The target is germin-like protein 8-14 from rice (Oryza sativa subsp. japonica): LTQDFCVADLTCSDTPAGYPCKASVGAGDFAYHGLAAAGNTSNLIKAAVTPAFVGQFPGVNGLGISAARLDIAVGGVVPLHTHPAASELLFVTQGTVAAGFITSSSNTVYTRTLYAGDIMVFPQGLLHYQYNAGQSAAVALVAFSGPNPGLQITDYALFANNLPSAIVEKVTFLDDAQVKKLKSVLGGSG

The starting binder is a nanobody, numbered sequentially along its chain: EVQLVESGGGLVQPGRSLTLSCAASGFTIKGLETGWYRQAPGKQRELVAAIRGKLTDYADSVKGRFTISRDNAKNSIYLQMNSLRPEDTALYYCAALKILENWEYWGQGTQVTVSS

This is the structural model for those sequences.
């Protein structure tokens, strides 16, 4: 930015350079209160991600950051996924989070158990996960090195779209019946 | 638009059965997590049962008595409630969820009352 800020004008379309700036701003544009409430973890993965990306928090537009709140109930998991557009910094505020990422250079899995007050980084584009193996609800603040980190979930990439089953079979060595079963669960086709 | 519409609630005696139905329109439920939640007066909304494909989960209080199912062709979700108890009295909601995308659709609810 060539000035202190560019609060997103969400009435405009996003561009590769970010949203256009609002003509007038107030103090409220630079604070977001939507992360105060816990996300709903009463679901099959027992986890919730509450975003504070540029779409929810226009004040971050052009600043190279965004945030989210992560809630993970006991036994909950954020499945293996990547953020194509940002690195992630996770700060555990409550409970215990087992987390890890997989390197691109050697396919090495790096894992750590994190307690309240601990931090961990997940480099941009790498597959990673978070899991609550503890005995109480876990909460983390996450920060991203961009306005919207993007999201690809590994299971969805393989089974929740129209990627041809024959290709999935050739690369995973799964049988046609297994691939079609997983596509039925995850909503894929082909 | 996007709608979830519950039906099948009512007043029943303890030990009886009910079937709840939820019809989705404006989107397809195939591949989504869907489920039934309930809220008793003065209490928080709680999960009753969730389903995605063949994967299911149930609240401990309803295991063995309730069965969730769905019919992708009819774009509908069902809850079979057997051996009903007074503590099952609640407003029952149908929901469709994309958890990691912070996306939820909720129905308006159908009342189930279990009393003598």
């Amino acid at each position: 930015l060539t000035q202190d800020f560019c609060v997103a004008d969400l009435t405009c379309s996003d561009t590769p350079a970010g949203y256009p700036c609002k003509a007038s701003v107030g103090a409220g544009d630079f604070a977001y209160h939507g992360l105060a409430a816990a996300g709903n973890t009463s679901n099959l993965i027992k986890a919730a991600v509450t975003p504070a990306f540029v779409g929810q928090f226009p004040g971050v537009n052009g600043l190279g950051i965004s945030a989210a709140r992560l809630d993970i109930a006991v036994g909950g998991v954020v499945p293996l996924h990547t953020h194509p557009a940002a690195s992630e910094l996770l700060f555990v505020t409550q409970g215990t989070v087992a987390a890890g990422f997989i390197t691109s250079s050697s396919n090495t899995v790096y894992t750590r158990t994190l307690y309240a007050g601990d931090i961990m980084v997940f480099p941009q584009g790498l597959l990673h996960y978070q899991y609550n193996a503890g005995q109480s609800a876990a909460v983390a603040l996450v920060a991203f090195s961009g306005p919207n980190p993007g999201l690809q979930i590994t299971d969805y990439a393989l089974f929740a779209n129209n990627l041809p089953s024959a290709i999935v079979e050739k690369v995973t060595f799964l049988d046609d019946a297994q691939v079609k079963k997983l596509k039925s669960v995850l909503g894929g086709s082909g | 638009e996007v709608q979830l519409v519950e039906s099948g609630g009512g007043l029943v005696q303890p030990g009886r059965s009910l079937t709840l139905s939820c019809a989705a329109s404006g989107f397809t439920i195939k591949g989504l997590e869907t489920g039934w939640y309930r809220q008793a007066p003065g209490k928080q909304r709680e999960l009753v049962a969730a389903i995605r494909g063949k994967l299911t989960d149930y609240a401990d209080s309803v295991k063995g008595r309730f069965t969730i199912s769905r019919d992708n062709a009819k774009n509908s979700i069902y809850l079979q409630m057997n051996s009903l108890r007074p503590e099952d009295t609640a407003l029952y909601y149908c929901a469709a969820l994309k958890i990691l995308e912070n996306w939820e659709y909720w129905g308006q609810g159908t009342q189930v009352t279990v009393s003598s």

All structures and binding outcomes here are computed predictions, not measurements.

What is expected when the binder's Gly31 changes to Asn and Arg52 to Gln? Binding is likely impaired relative to the parent, the best design so far. In CDR1, Asn31 rests against target Gly187, which glycine only brushed. In CDR2, Arg52 lay against target Tyr156 and hydrogen-bonded to it, whereas the shorter Gln hardly reaches it. That loss may outweigh new backbone hydrogen bonds nearby, though the two changes cannot be separated here. Both are dropped.

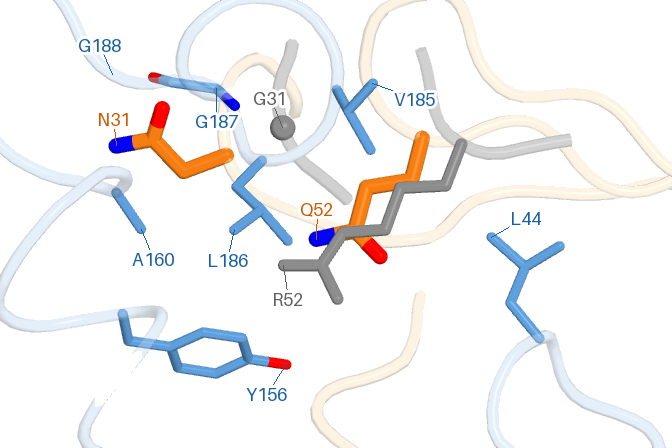
Arg52 to Gln and Gly31 to Asn, with old side chains gray, new ones orange, and target residues, including Tyr156 and Gly187, blue. Dashes in these pictures mark polar contacts in a single prediction; the discussion ignores those that don't recur across predictions.

What is the verdict on Asp57 to Glu? Detrimental, by prediction. Either acid in this CDR2 position only grazes target Leu44 and Lys46, so the extra length finds no new partner. Binder Arg52 gains contact with Leu44, and the contacts do not explain the decline. Asp stays.

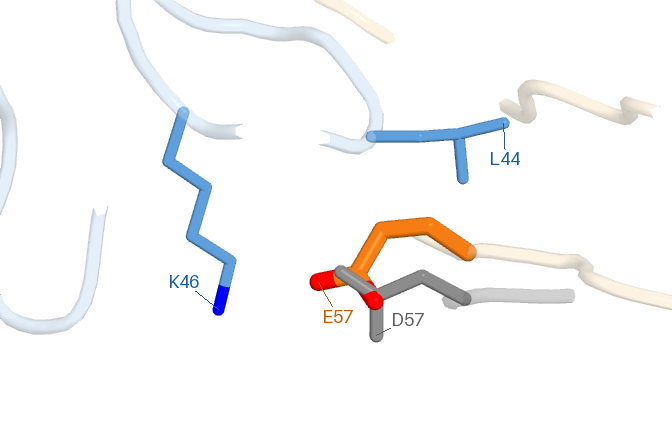
Asp57 to Glu beside target Leu44 and Lys46.

Does Glu101 to Leu help or harm? It harms predicted binding. This CDR3 residue goes from skimming target Leu151 to lying against it, a reasonable hydrophobic pairing. Other contacts form with target Val78 and Val185, while binder Ile99 leaves target Asn43. The added contacts do not make a better mutant, and the parent stands.

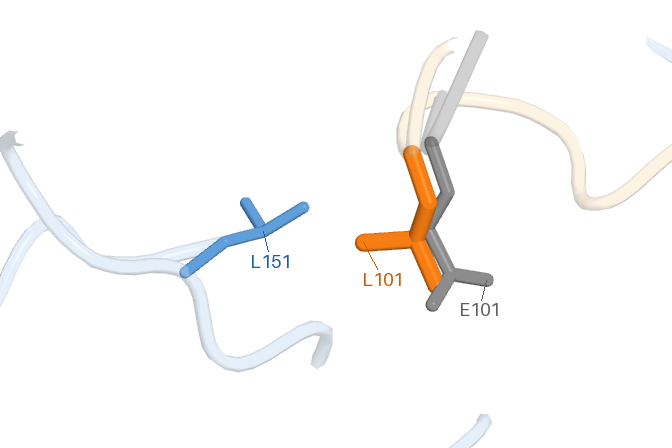
Glu101 to Leu beside target Leu151.

How should Gly31 to Phe compare with the parent? Predicted binding is about the same. The ring reaches target Ala160 and Asn161, but binder Arg52 trades its hydrogen bond to target Tyr156 for one to the backbone of Leu186. Gains and losses may cancel, and the change is not kept.

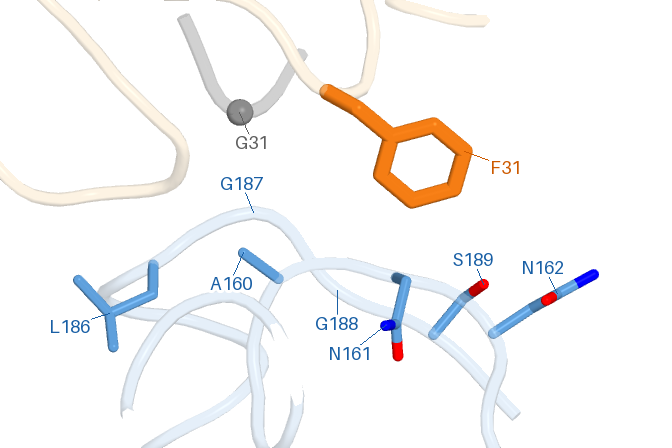
Gly31 to Phe near target Ala160, Asn161 and Gly187.

How does Gly31 to Val fare? It is computed to be neutral. Like glycine, valine makes only glancing contact, here with target Ala160 and Gly187. CDR2 gains hydrogen bonds to the target backbone, while binder Ile99 loses target Ile45. Glycine remains.

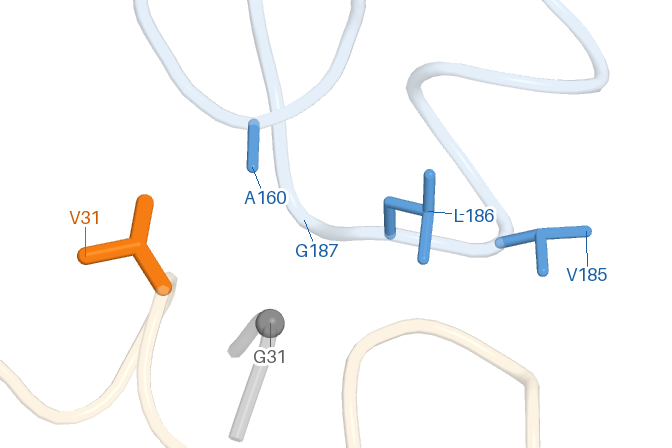
Gly31 to Val near target Ala160 and Gly187.

Is Leu55 to Ile a help or a hindrance? A slight help, the prediction says, and this mutant becomes the parent. Branching closer to the backbone, the CDR2 side chain actually loosens its contact with target Leu44, while binder Leu100 picks up target Val78. The small benefit may therefore be indirect.

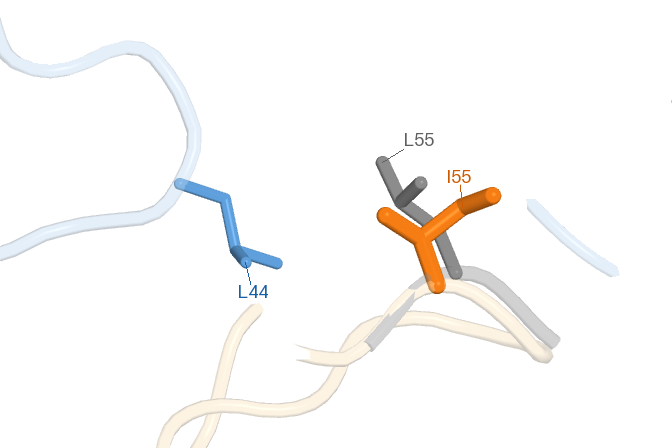
Leu55 to Ile beside target Leu44.

What should follow from Trp103 to Leu together with Glu104 to Tyr? Binding is predicted to improve, and both CDR3 changes are carried forward. Position 103 has no lasting target contact before or after. Tyr104 just reaches target Ala48, where Glu had no stable partner, and binder Glu101 settles against target Leu151. The pair may alter how the loop sits, but neither change can be credited alone.

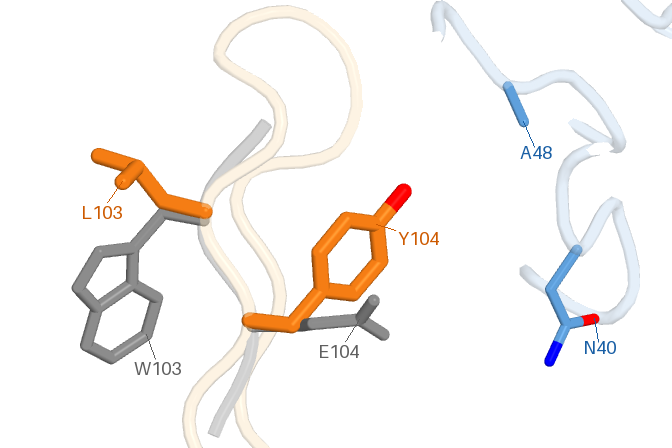
Trp103 to Leu and Glu104 to Tyr, with target Asn40 and Ala48.

What is the verdict on Arg52 to Tyr with Glu101 to Leu? Neutral in the prediction, so neither is kept. The binder shifts its pose. Tyr52 retains contact with target Tyr156 without arginine's hydrogen bond, and it leans on target Leu186 and bonds to its backbone. Position 101 moves from target Leu151 to Val49. Binder Lys54 engages target Ser184 and Val185, but CDR3 gives up contacts with Asn43, Ile45 and Pro79, perhaps offsetting the gains.

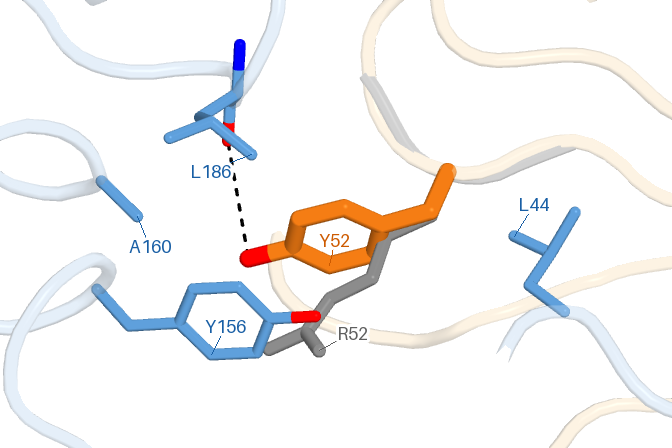
Arg52 to Tyr near target Tyr156 and Leu186, with the old binder laid onto the new pose.

Does Leu97 to His help or harm? It harms predicted binding greatly and is discarded. Leu97, in CDR3, lies at the edge of contact with target Asn43. The mutant cannot be placed reliably on the target, so there are no contacts to show what the more polar ring does.

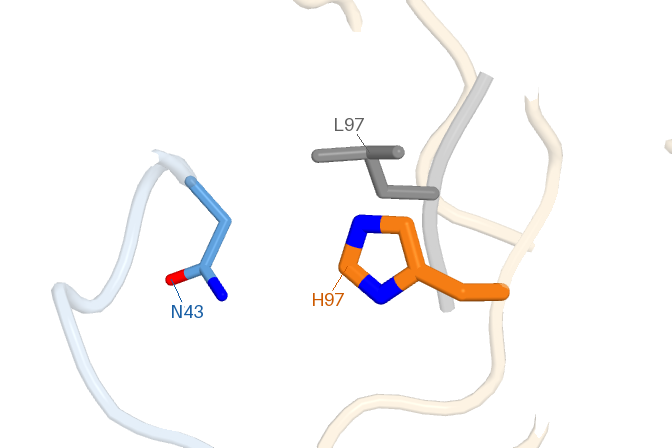
Leu97 to His with target Asn43.

What is expected of Gly31 to Asn by itself? Binding is likely far weaker than the parent's. Asn only skims target Ala160 and Gly187. CDR2 gains contacts around target Val185, but binder Leu100 loses target Ile45 and Pro79, and binder Glu101 loses Leu151. The cost may thus arise in CDR3, away from the change. The parent is retained.

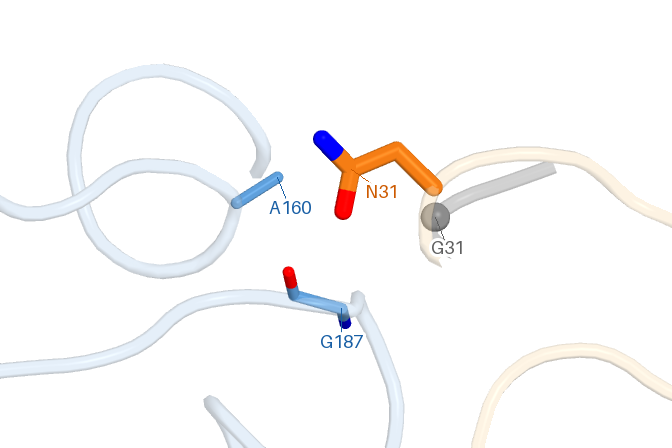
Gly31 to Asn near target Ala160 and Gly187, with the old binder overlaid on the new pose.

How does Gly31 to Val fare alongside Arg52 to Phe? The pair is predicted to be strongly detrimental and is dropped. No dependable arrangement of the complex emerges. Phe cannot make arginine's hydrogen bond to target Tyr156, and Val31 was tolerated in an earlier parent, but that is too little to blame Phe alone.

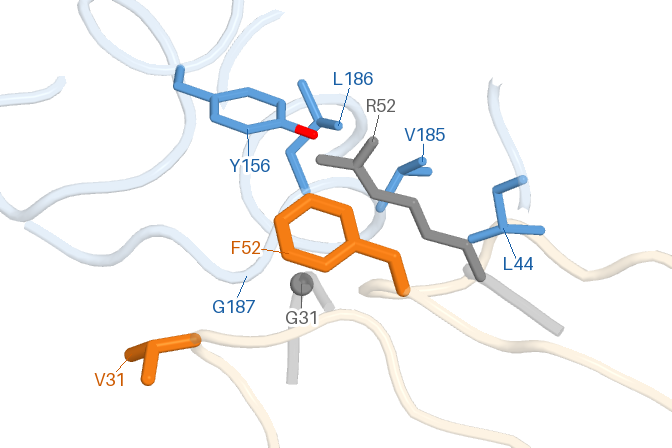
Arg52 to Phe and Gly31 to Val, with target Tyr156, Leu186 and Gly187.

Do Gly31 to Asn and Arg52 to Gln help or harm in the current parent? They do great harm to predicted binding and are again left behind. This time the binder's placement is too uncertain to read contacts from. Asn31 alone is already very costly in this parent, so the result says little about Gln52.

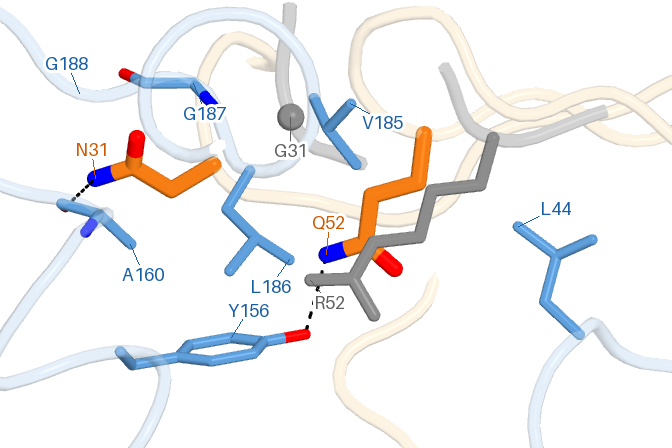
Arg52 to Gln and Gly31 to Asn, with target Tyr156, Ala160 and Gly187.

How should Gly31 to Tyr with Leu100 to Met compare with the parent? Binding is expected to be much worse, and neither is kept. Tyr31 reaches target Ala160, Asn161 and Gly187. In CDR3, Met100 keeps target Val78 and Ile153 but exchanges Ile45 and Pro79 for His81 and Leu151. Binder Arg52 loses its hydrogen bond to target Tyr156, and binder Glu101 and Asn102 lose contacts too. Yet Phe31 broke that same bond without penalty, so it is unlikely to be the whole explanation.

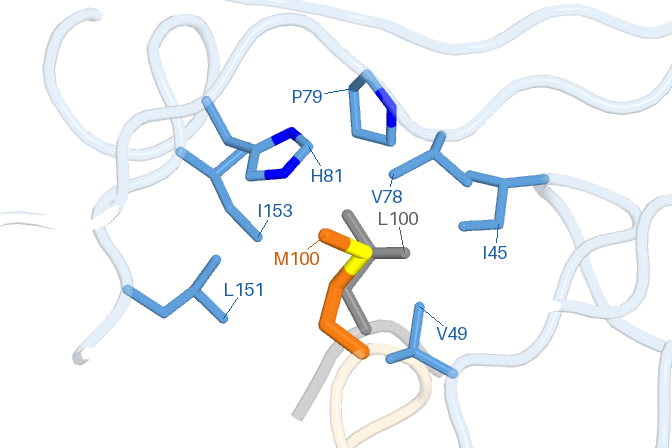
Leu100 to Met among target Ile45, Val78, His81, Leu151 and Ile153.

What is the verdict on Ile99 to Tyr with Leu100 to Trp? Neutral, as computed. Tyr99 keeps target Asn43 and Ile45 and adds a backbone hydrogen bond with Val49. The broad Trp100 ring leaves Ile45 but spreads onto target Val49, His81 and Leu151. Meanwhile binder Leu47, Glu101 and Asn102 lose contacts. This largely hydrophobic patch seems to accept aromatic bulk without rewarding it, and the parent stands.

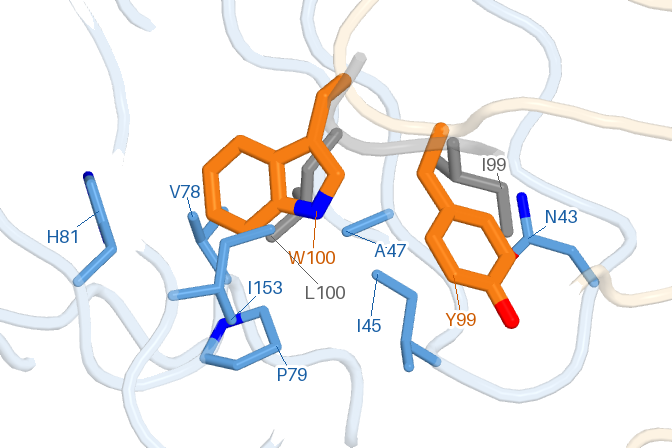
Ile99 to Tyr and Leu100 to Trp among target Asn43, Ile45, Val78 and Ile153.

Does Arg52 to Tyr combined with Leu97 to His help or harm? It helps predicted binding, and this mutant becomes the parent. The pose shifts, with Tyr52 lying against target Tyr156 and Leu186 and giving up arginine's hydrogen bond. His97, like leucine, only brushes target Asn43. Binder Tyr37 gains a hydrogen bond to target Asn40, and binder Lys54 meets Ser184 and pairs backbones with Val185, while Ile99 and Leu100 of the binder shed some contacts. His97 alone fared very badly and Tyr52 with Leu101 was neutral, so the benefit appears to depend on the combination.

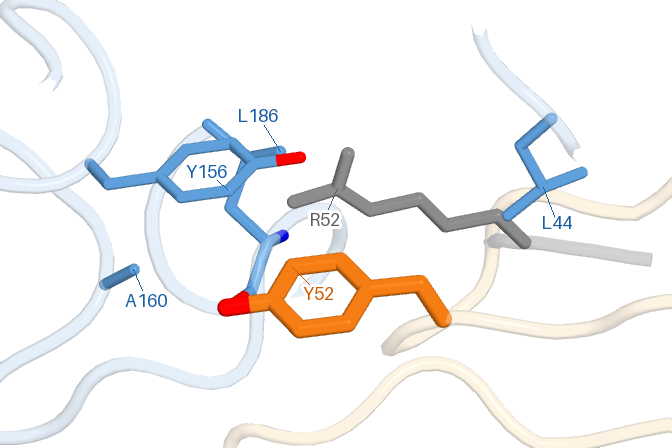
Arg52 to Tyr near target Leu44, Tyr156 and Leu186.

What is expected of Glu101 to Leu in this parent? Binding is likely improved, and the change is kept. Glu101 only grazed target Val49, whereas leucine nestles against it, with no other contacts changing. A nonpolar side chain plausibly suits valine better than a charged one does. The same change hurt the starting design, where it faced target Leu151, so its value seems to depend on the pose and surrounding sequence.

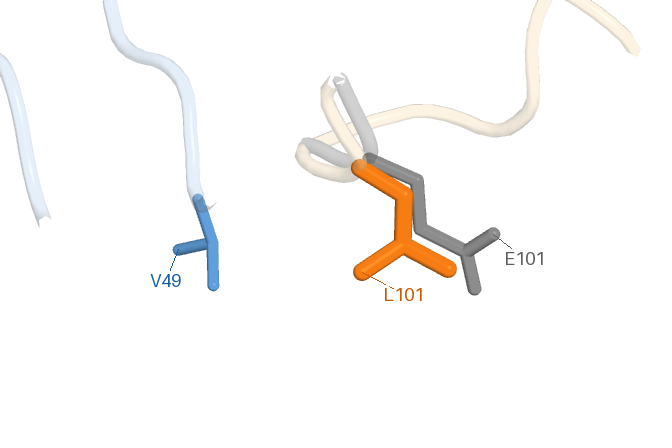
Glu101 to Leu beside target Val49.

How does Leu101 to Ala fare? It is predicted to be detrimental, so leucine stays. Alanine's methyl group scarcely reaches target Val49. Neighboring CDR3 contacts rearrange, and binder Lys54 loses its hold on target Ser184. This suggests that being nonpolar is not enough at position 101, and that reach matters too.

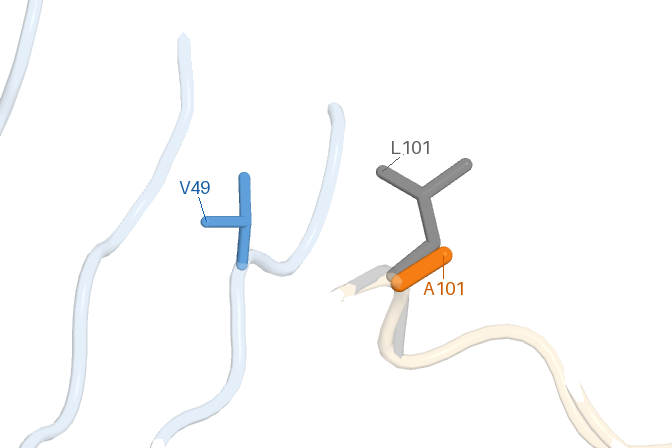
Leu101 to Ala beside target Val49.

Is Tyr52 to Pro a help or a hindrance? A hindrance to modelled binding, and it is dropped. Proline touches target Leu44 instead of spanning Tyr156 and Leu186. Binder Glu33 also loses its contact with target Asn43 and its hydrogen bond to the Leu44 backbone. The small, rigid ring probably cannot fill the tyrosine's space and may reshape CDR2.

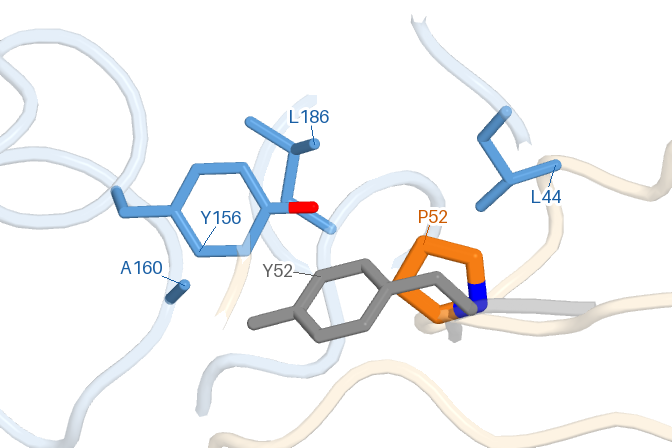
Tyr52 to Pro near target Leu44, Tyr156 and Leu186.

What should follow from Gly53 to Tyr with His97 to Ser? Binding is predicted to weaken, and the parent is retained. In CDR2, Tyr53 presses on target Leu186 and Gly187, which glycine only skimmed, but neighboring binder Lys54 loses its hydrogen bonds to target Ser184 and Val185. Ser97 lacks even histidine's light contact with target Asn43. Either change could be responsible.

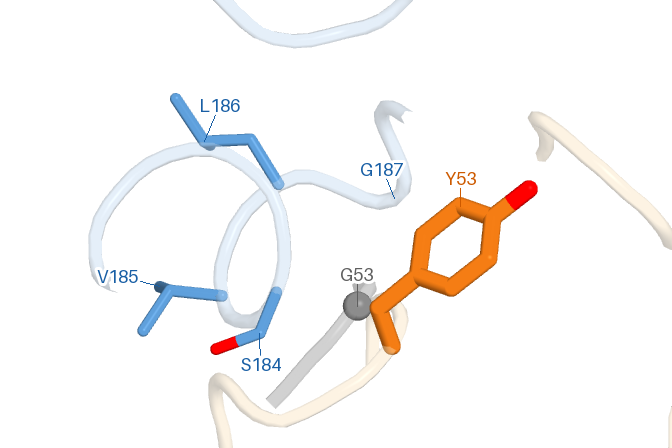
Gly53 to Tyr beside target Ser184, Val185, Leu186 and Gly187.

The best design overall carries Arg52 to Tyr, Leu55 to Ile, Leu97 to His, Glu101 to Leu, Trp103 to Leu and Glu104 to Tyr. It is predicted to bind far better than the start, through a confidently modelled interface. Its sequence is: EVQLVESGGGLVQPGRSLTLSCAASGFTIKGLETGWYRQAPGKQRELVAAIYGKITDYADSVKGRFTISRDNAKNSIYLQMNSLRPEDTALYYCAAHKILLNLYYWGQGTQVTVSS

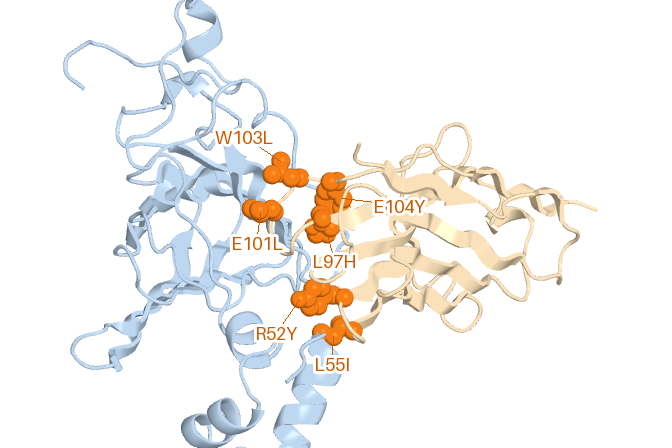
The whole final complex, with the target pale blue, the binder pale orange and side chains that differ from the start as orange spheres.

What, then, does this target want from a binder? The predictions favor nonpolar CDR3 side chains against its hydrophobic surface. Binder Ile99 meets target Ile153 and Tyr156, binder Leu100 meets Ile45, Val49, Val78 and Leu151, and position 101 does best with leucine's reach toward Val49. Binder Leu100 and Asn102 also form backbone hydrogen bonds with Val49, in a target strand, and Asn102 bonds to Thr50. Binder Leu103 and Tyr104, favored as a pair, end up on target Pro51 and Asn40 respectively.

In CDR2, the predictions favor Tyr52, accompanied by His97 in CDR3, bridging the target's helical residues Tyr156 and Leu186. Binder Lys54 hydrogen-bonds to target Ser184 and Val185, while nonpolar Ala50 and Ile55 cover target Leu44. The target loop from Asn40 to Leu44 takes hydrogen bonds from binder Glu33 and framework Tyr37, although neither position was varied.

The predictions give no reason to replace binder Gly31 or to enlarge positions 99 and 100. They disfavor Asn31, Pro52, Glu57, Ala101, Tyr53 paired with Ser97, and His97 without Tyr52. Above all, they favor side chains that suit the binder's current pose, since a contact gained in one loop often comes with a loss in another.